Mutations in an antibody Fv modelled against a putative quinol monooxygenase

The Fv covered a mostly helical surface, edged by loops, on a putative quinol monooxygenase from Phenylobacterium sp. Small and hydrophobic side chains lay there among charged ones. All structures and binding outcomes described here were computed predictions, not measurements.

Target sequence, possibly one domain of the protein: MAVIGLAVLLPSAEGRDAVMKALRDAVPKFHAEAGCELYALHESGDEIVIIEKFTDTASLDLHASGEALKAMRRAMKGLVEVKRSEVLNPLPIGGDAGVL

Starting Fv: VH: DVQLQESGPSLVKPSQTLSLTCSVTGDIDIYDAWSWIRKFPGNRLEYMGYVAKKTEPLYNPSLKSRISITRDTSKNQYYLDLNSVTTEDTATYYCANLHLEYWGQGTLVTVSA VL: DIVLTQSPATLSVTPGNSVSLSCRASQSVKKHLHWYQQKSHESPRLLIKFASELESGIPSRFSGSGSGTDFTLSINSVETEDFGMYFCQQPNKFPFTFGGGTKLEIK

Numbering is sequential along each chain. Binder residues are marked VH or VL, and all others belong to the target. Initially, VH Tyr50 and Thr55 hydrogen-bonded to Asp61, VH Leu98 and His99 lay against Leu62, and VL Phe94 and Phe96 covered Ala58. Each mutant was built on the best design so far and compared with it.

Mutating VH threonine 55 to serine and VH leucine 98 to phenylalanine greatly reduced predicted binding. VH Thr55 had hydrogen-bonded to Asp61, and VH Leu98 had rested on Asp61 and Leu62. The mutant could not be placed reliably, so crowding by the larger ring was only a possible explanation.

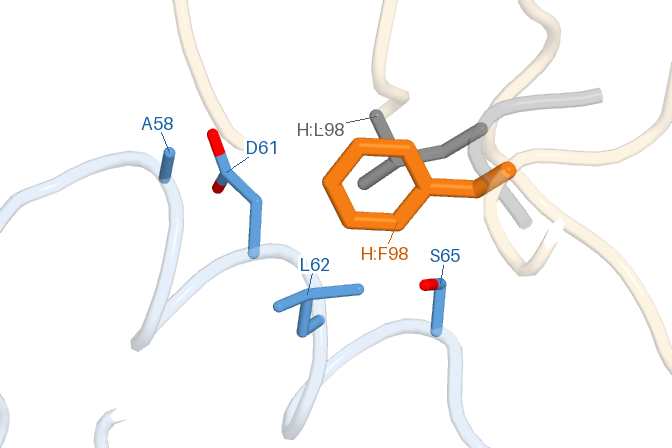
VH leucine 98 to phenylalanine near Ala58, Asp61, Leu62 and Ser65, with the old side chain gray, the new one orange and target residues blue. The close-ups each come from a single predicted structure, whose polar contacts are dashed; the description keeps to bonds found in a majority of the models.

With VH isoleucine 28 to valine and VH tyrosine 31 to tryptophan, predicted affinity increased. VH Trp31 traded the tyrosine's hydrogen bond to Glu67 for packing against Ala64 and Arg73, while VH position 28 made no lasting contact either way. VH Asp29 now met Lys70 and VH His99 bonded to Ser65, although hydrogen bonds from VH Ile30 and Thr55 were lost. The broad indole plausibly suited the alanine methyl and long arginine side chain. Both mutations were carried forward.

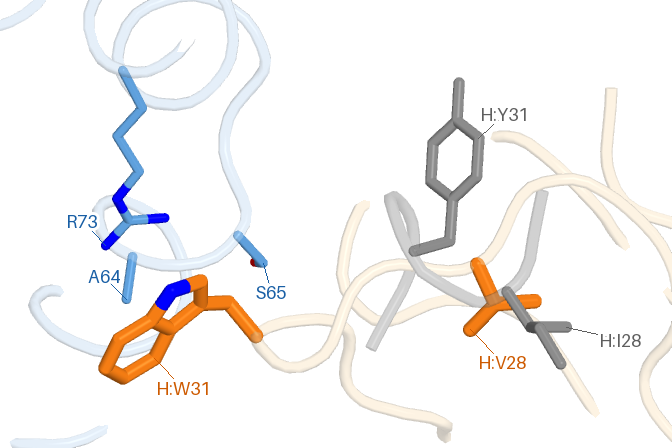
VH tyrosine 31 to tryptophan and isoleucine 28 to valine, with Ala64, Ser65 and Arg73, the old binder overlaid on the new pose.

The mutant combining VH tyrosine 50 to phenylalanine with VL phenylalanine 94 to tyrosine was a much poorer predicted binder. No dependable pose emerged. Both original rings had touched Ala58, but VH Tyr50 had also hydrogen-bonded to Asp61, and phenylalanine lacks the hydroxyl to do so.

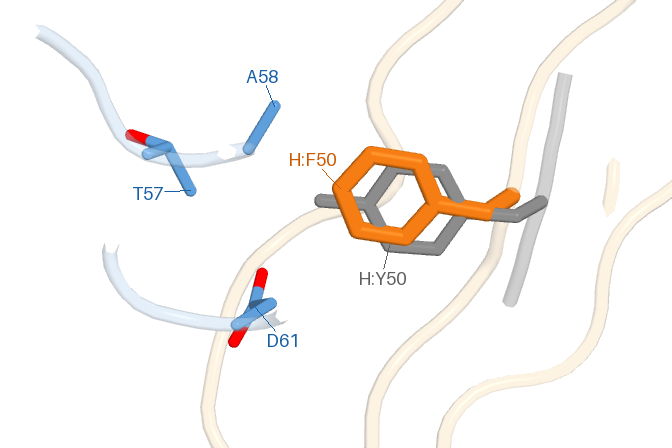
VH tyrosine 50 to phenylalanine beside Thr57, Ala58 and Asp61.

VH tyrosine 50 to arginine, paired with VL phenylalanine 96 to isoleucine, was computed to be strongly unfavorable. The binding geometry became uncertain. Arginine could in principle pair with Asp61, but the mutant gave up the rings that had covered Ala58 and, from VL Phe96, Leu62. Complementary charge apparently could not make up for that fit.

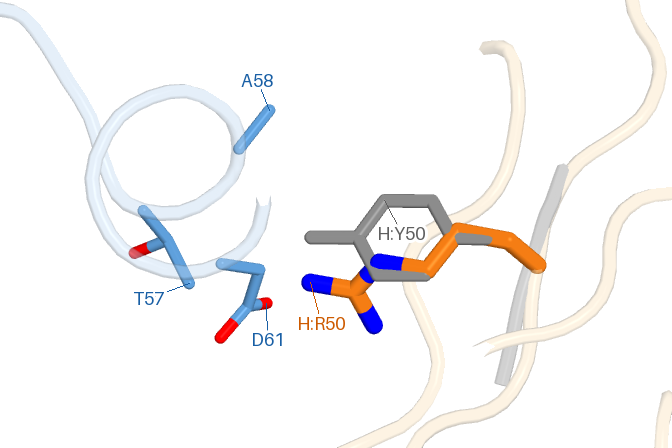
VH tyrosine 50 to arginine, overlaid on the earlier design's pose, with Thr57, Ala58 and Asp61.

Predicted binding was reduced by VH histidine 99 to tyrosine together with VL lysine 93 to serine. VH Tyr99 retained the hydrogen bond to the Leu62 backbone but reached Gly66 and no longer bonded to Ser65. VL Ser93 lost the lysine's faint contact with Asp56. VH Thr55 regained Asp61 while VH Trp31 left Ala64, suggesting that the longer ring had shifted the interface.

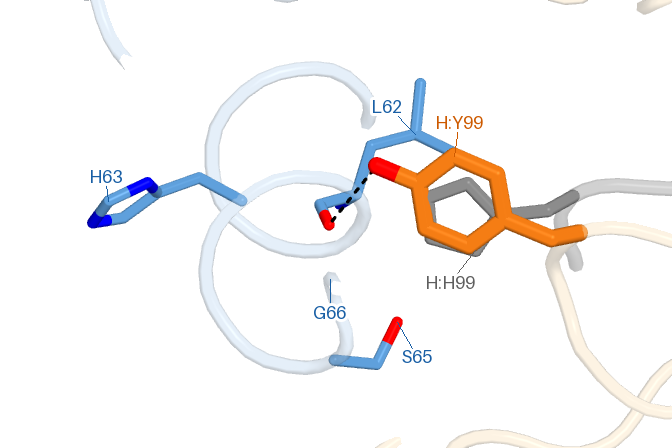
VH histidine 99 to tyrosine among Leu62, His63, Ser65 and Gly66.

VH leucine 58 to isoleucine and VL phenylalanine 94 to tyrosine left predicted binding essentially unchanged. The VH side chain moved from Ala58 to Thr57, and VL Tyr94 kept both the Ala58 packing and the backbone hydrogen bond to Asp56. This tolerance pointed to VH Phe50 as the likelier problem in the earlier mutant containing VL Tyr94. Neither mutation was retained.

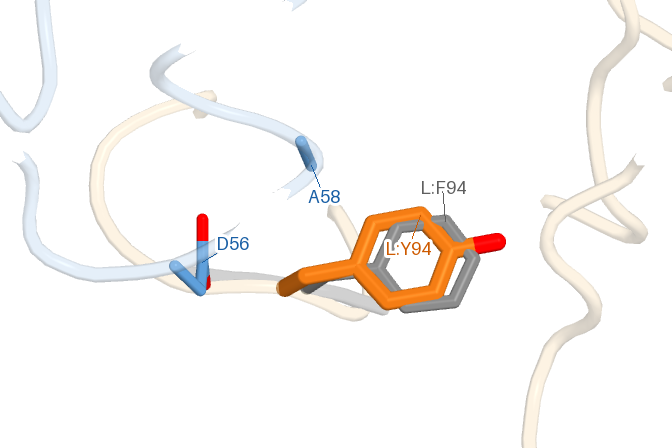
VL phenylalanine 94 to tyrosine beside Asp56 and Ala58.

Predicted affinity decreased with VH aspartate 29 to glycine and VL phenylalanine 94 to leucine. Glycine had no side chain to lay against Lys70. VL Leu94 still touched Ala58 but lost the backbone bond to Asp56, and VL Phe96 slipped off Ala58. Thinner coverage at either site could have been responsible.

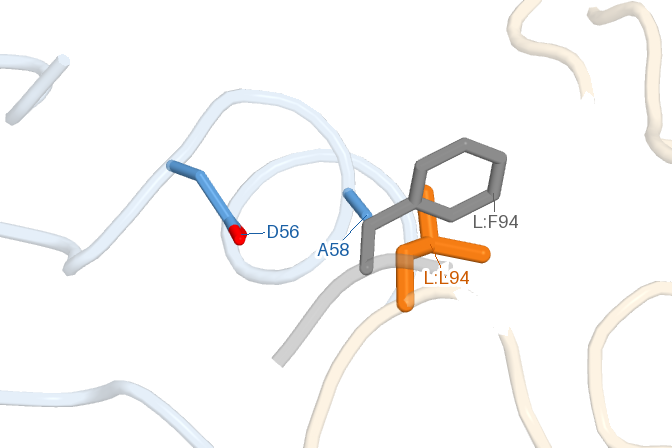
VL phenylalanine 94 to leucine next to Asp56 and Ala58.

The combination of VH aspartate 32 to lysine and VH leucine 58 to phenylalanine was predicted to be very harmful. VH Asp32 had formed a salt bridge with Lys70, and VH Leu58 had touched Ala58. Repulsion between lysines was a reasonable explanation, but the mutant had no trustworthy pose, and the added bulk could also have contributed.

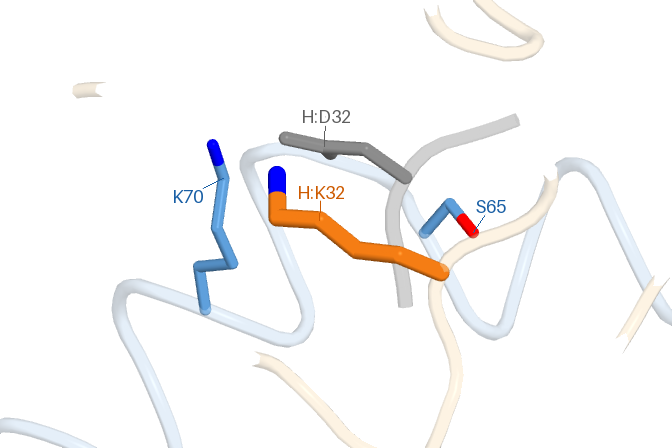
VH aspartate 32 to lysine near Ser65 and Lys70.

After VH aspartate 29 to asparagine and VL phenylalanine 96 to leucine, predicted binding was sharply reduced. VH Asn29 still lay against Lys70, though without a negative charge, whereas VL Leu96 no longer reached Ala58 or Leu62. VH Trp31 also left Ala64. Uncovering the hydrophobic patch seemed the likelier cause, although the two mutations were not separated.

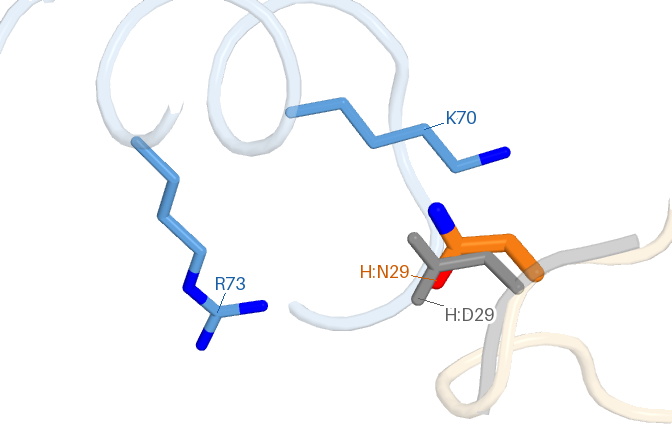
VH aspartate 29 to asparagine with Lys70 and Arg73.

VL histidine 32 to phenylalanine and VL proline 91 to phenylalanine improved predicted binding. VL His32 had been resting on Glu33 and Ala34, and the new ring extended this contact to Ala32. VL Phe91 met Ala34, as proline had. Broader nonpolar coverage of these alanines may have outweighed the loss of the VL Phe94 backbone bond to Asp56. This mutant became the best design so far.

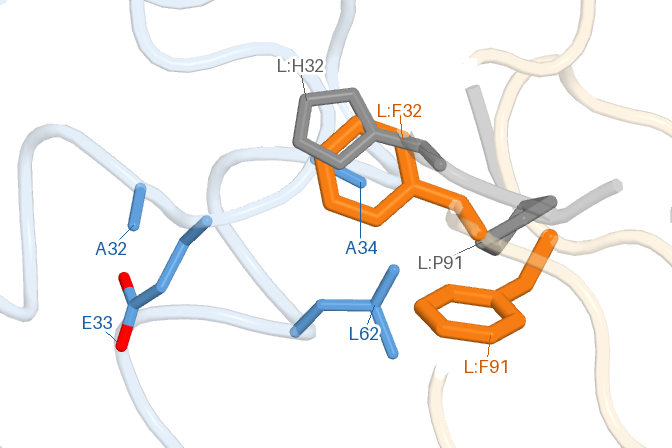
VL histidine 32 and proline 91, each to phenylalanine, with Ala32, Glu33, Ala34 and Leu62.

VH lysine 53 to leucine with VL phenylalanine 94 to tyrosine gave a better predicted binder. VH position 53 had no persistent contact before or after, and VL Tyr94 stayed on Ala58, so the mutated residues' contacts did not explain the gain. Nearby, VH Ala52 settled against Asp61, and VH Thr55 touched Thr57 and bonded to Asp61 again, suggesting a better-seated loop. Both mutations were kept.

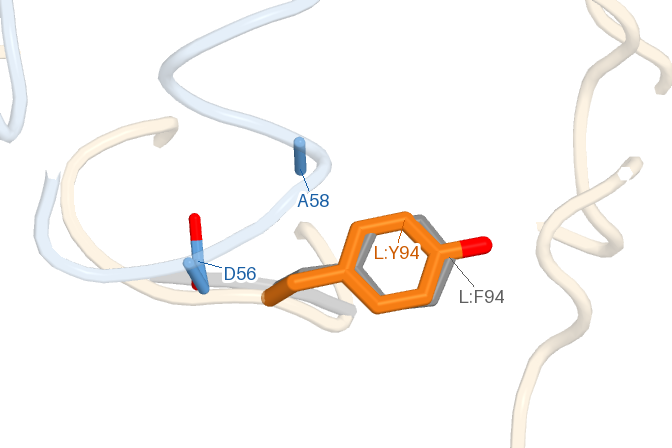
VL phenylalanine 94 to tyrosine alongside Asp56 and Ala58.

Changing VL phenylalanine 32 to glutamine and VL phenylalanine 91 to tyrosine was computed to be unfavorable. VL Gln32 held Ala34 but released Ala32 and Glu33, while VL Tyr91 left Ala34 and only grazed Leu62. These more polar side chains appeared to cover the alanines less well.

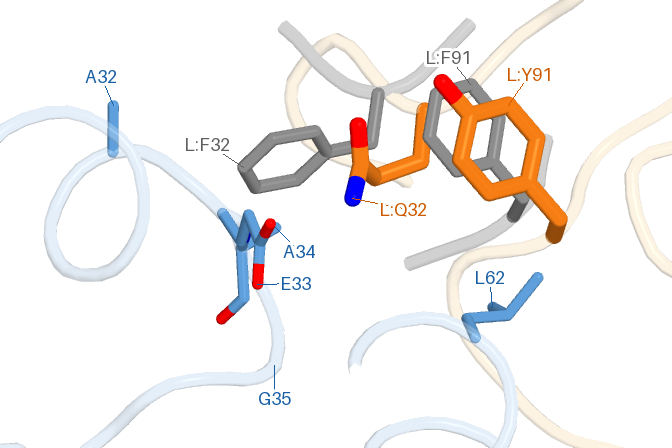
VL phenylalanine 32 to glutamine and phenylalanine 91 to tyrosine, with Ala32, Glu33, Ala34, Gly35 and Leu62.

Predicted affinity fell steeply with VH leucine 98 to lysine and VL tyrosine 94 to arginine. The original residues had lain on Asp61 and Leu62, and on Ala58, respectively, and the mutant's placement was unresolved. Despite the nearby aspartates, burying charges against this nonpolar patch was probably costly.

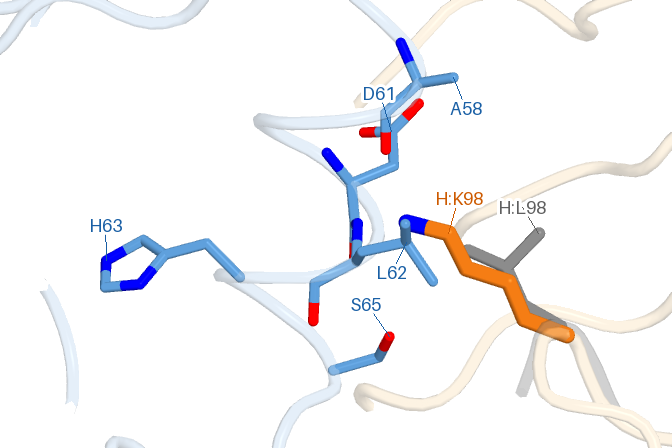
VH leucine 98 to lysine, overlaid on the earlier design's pose, with Ala58, Asp61, Leu62, His63 and Ser65.

VH threonine 55 to serine plus VH leucine 58 to isoleucine was predicted to be harmless, and was not carried forward. VH Ser55 only brushed Asp61, losing the hydrogen bond and the Thr57 contact, while VH Ile58 shifted from Ala58 to Thr57. That bond thus seemed dispensable, making VH Phe98 the stronger suspect in the earlier mutant containing VH Ser55.

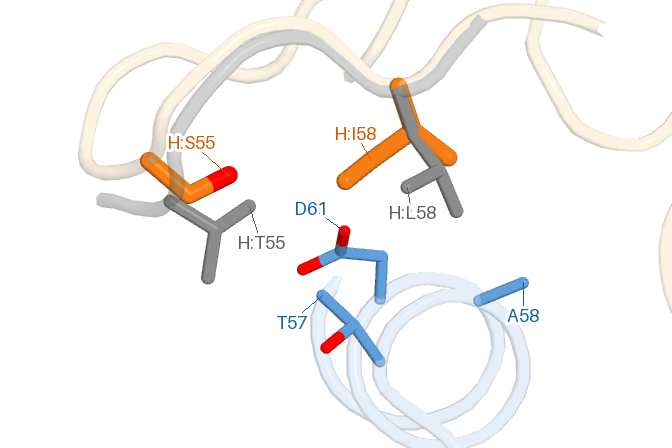
VH threonine 55 to serine and leucine 58 to isoleucine, with Thr57, Ala58 and Asp61.

A large decrease in predicted affinity followed VH leucine 98 to proline and VL phenylalanine 32 to tryptophan. VH Pro98 lost Asp61 and only skimmed Leu62 and Ser65, and VH His99 lost its bond to Ser65. VL Trp32 kept Glu33 and Ala34 but not Ala32. Proline may have both left a gap and distorted the loop.

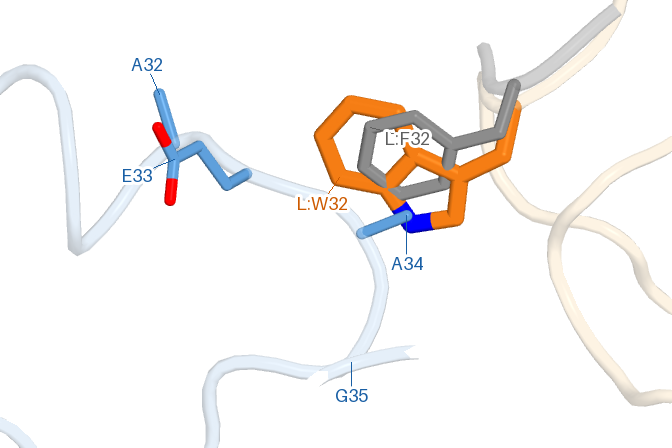
VL phenylalanine 32 to tryptophan beside Ala32, Glu33, Ala34 and Gly35.

Together, VH alanine 52 to isoleucine and VL phenylalanine 32 to tyrosine reduced predicted binding. VL Tyr32 preserved the ring's contacts and added a hydrogen bond to the Ala32 backbone. VH Ile52 still touched Asp61, but VH Thr55 no longer packed against Thr57 or Asp61, perhaps pushed away by its bulkier neighbor.

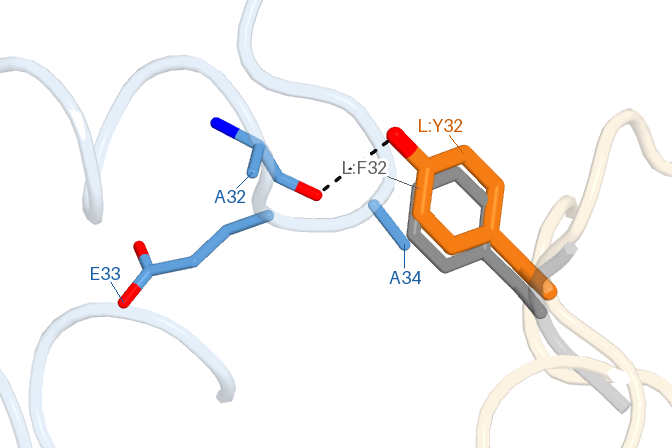
VL phenylalanine 32 to tyrosine with Ala32, Glu33 and Ala34.

The best design overall carried VH Val28, Trp31 and Leu53 with VL Phe32, Phe91 and Tyr94. Its predicted binding was greatly improved over the start, and its interface was modelled with confidence.

Final Fv: VH: DVQLQESGPSLVKPSQTLSLTCSVTGDVDIWDAWSWIRKFPGNRLEYMGYVALKTEPLYNPSLKSRISITRDTSKNQYYLDLNSVTTEDTATYYCANLHLEYWGQGTLVTVSA VL: DIVLTQSPATLSVTPGNSVSLSCRASQSVKKFLHWYQQKSHESPRLLIKFASELESGIPSRFSGSGSGTDFTLSINSVETEDFGMYFCQQFNKYPFTFGGGTKLEIK

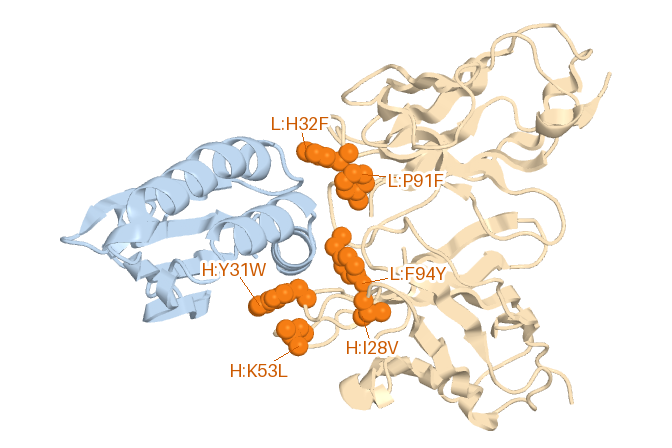
The final complex, with the target pale blue, the binder pale orange and side chains differing from the start as orange spheres.

Although every mutation was tested in a pair, the predictions favored a consistent arrangement. The core around Ala58, Asp61 and Leu62 was best served by a hydroxyl-bearing ring at VH Tyr50, a medium-sized aliphatic at VH Leu98 and an aromatic at VL Phe96, with VH His99 bonding to Ser65 and the Leu62 backbone. On one flank, the predictions favored VH Trp31 over Ala64 and Arg73, with acidic VH Asp29 and Asp32 beside Lys70. On the other, they favored phenylalanines at VL 32 and 91 over the stretch from Ala32 to Ala34.

VL 94 accepted phenylalanine or tyrosine, and VH 55 and 58 tolerated conservative changes. The predictions argued against positive charge in the core or facing Lys70, aliphatic replacements for the core rings, and extra bulk at VH 52, 98 or 99.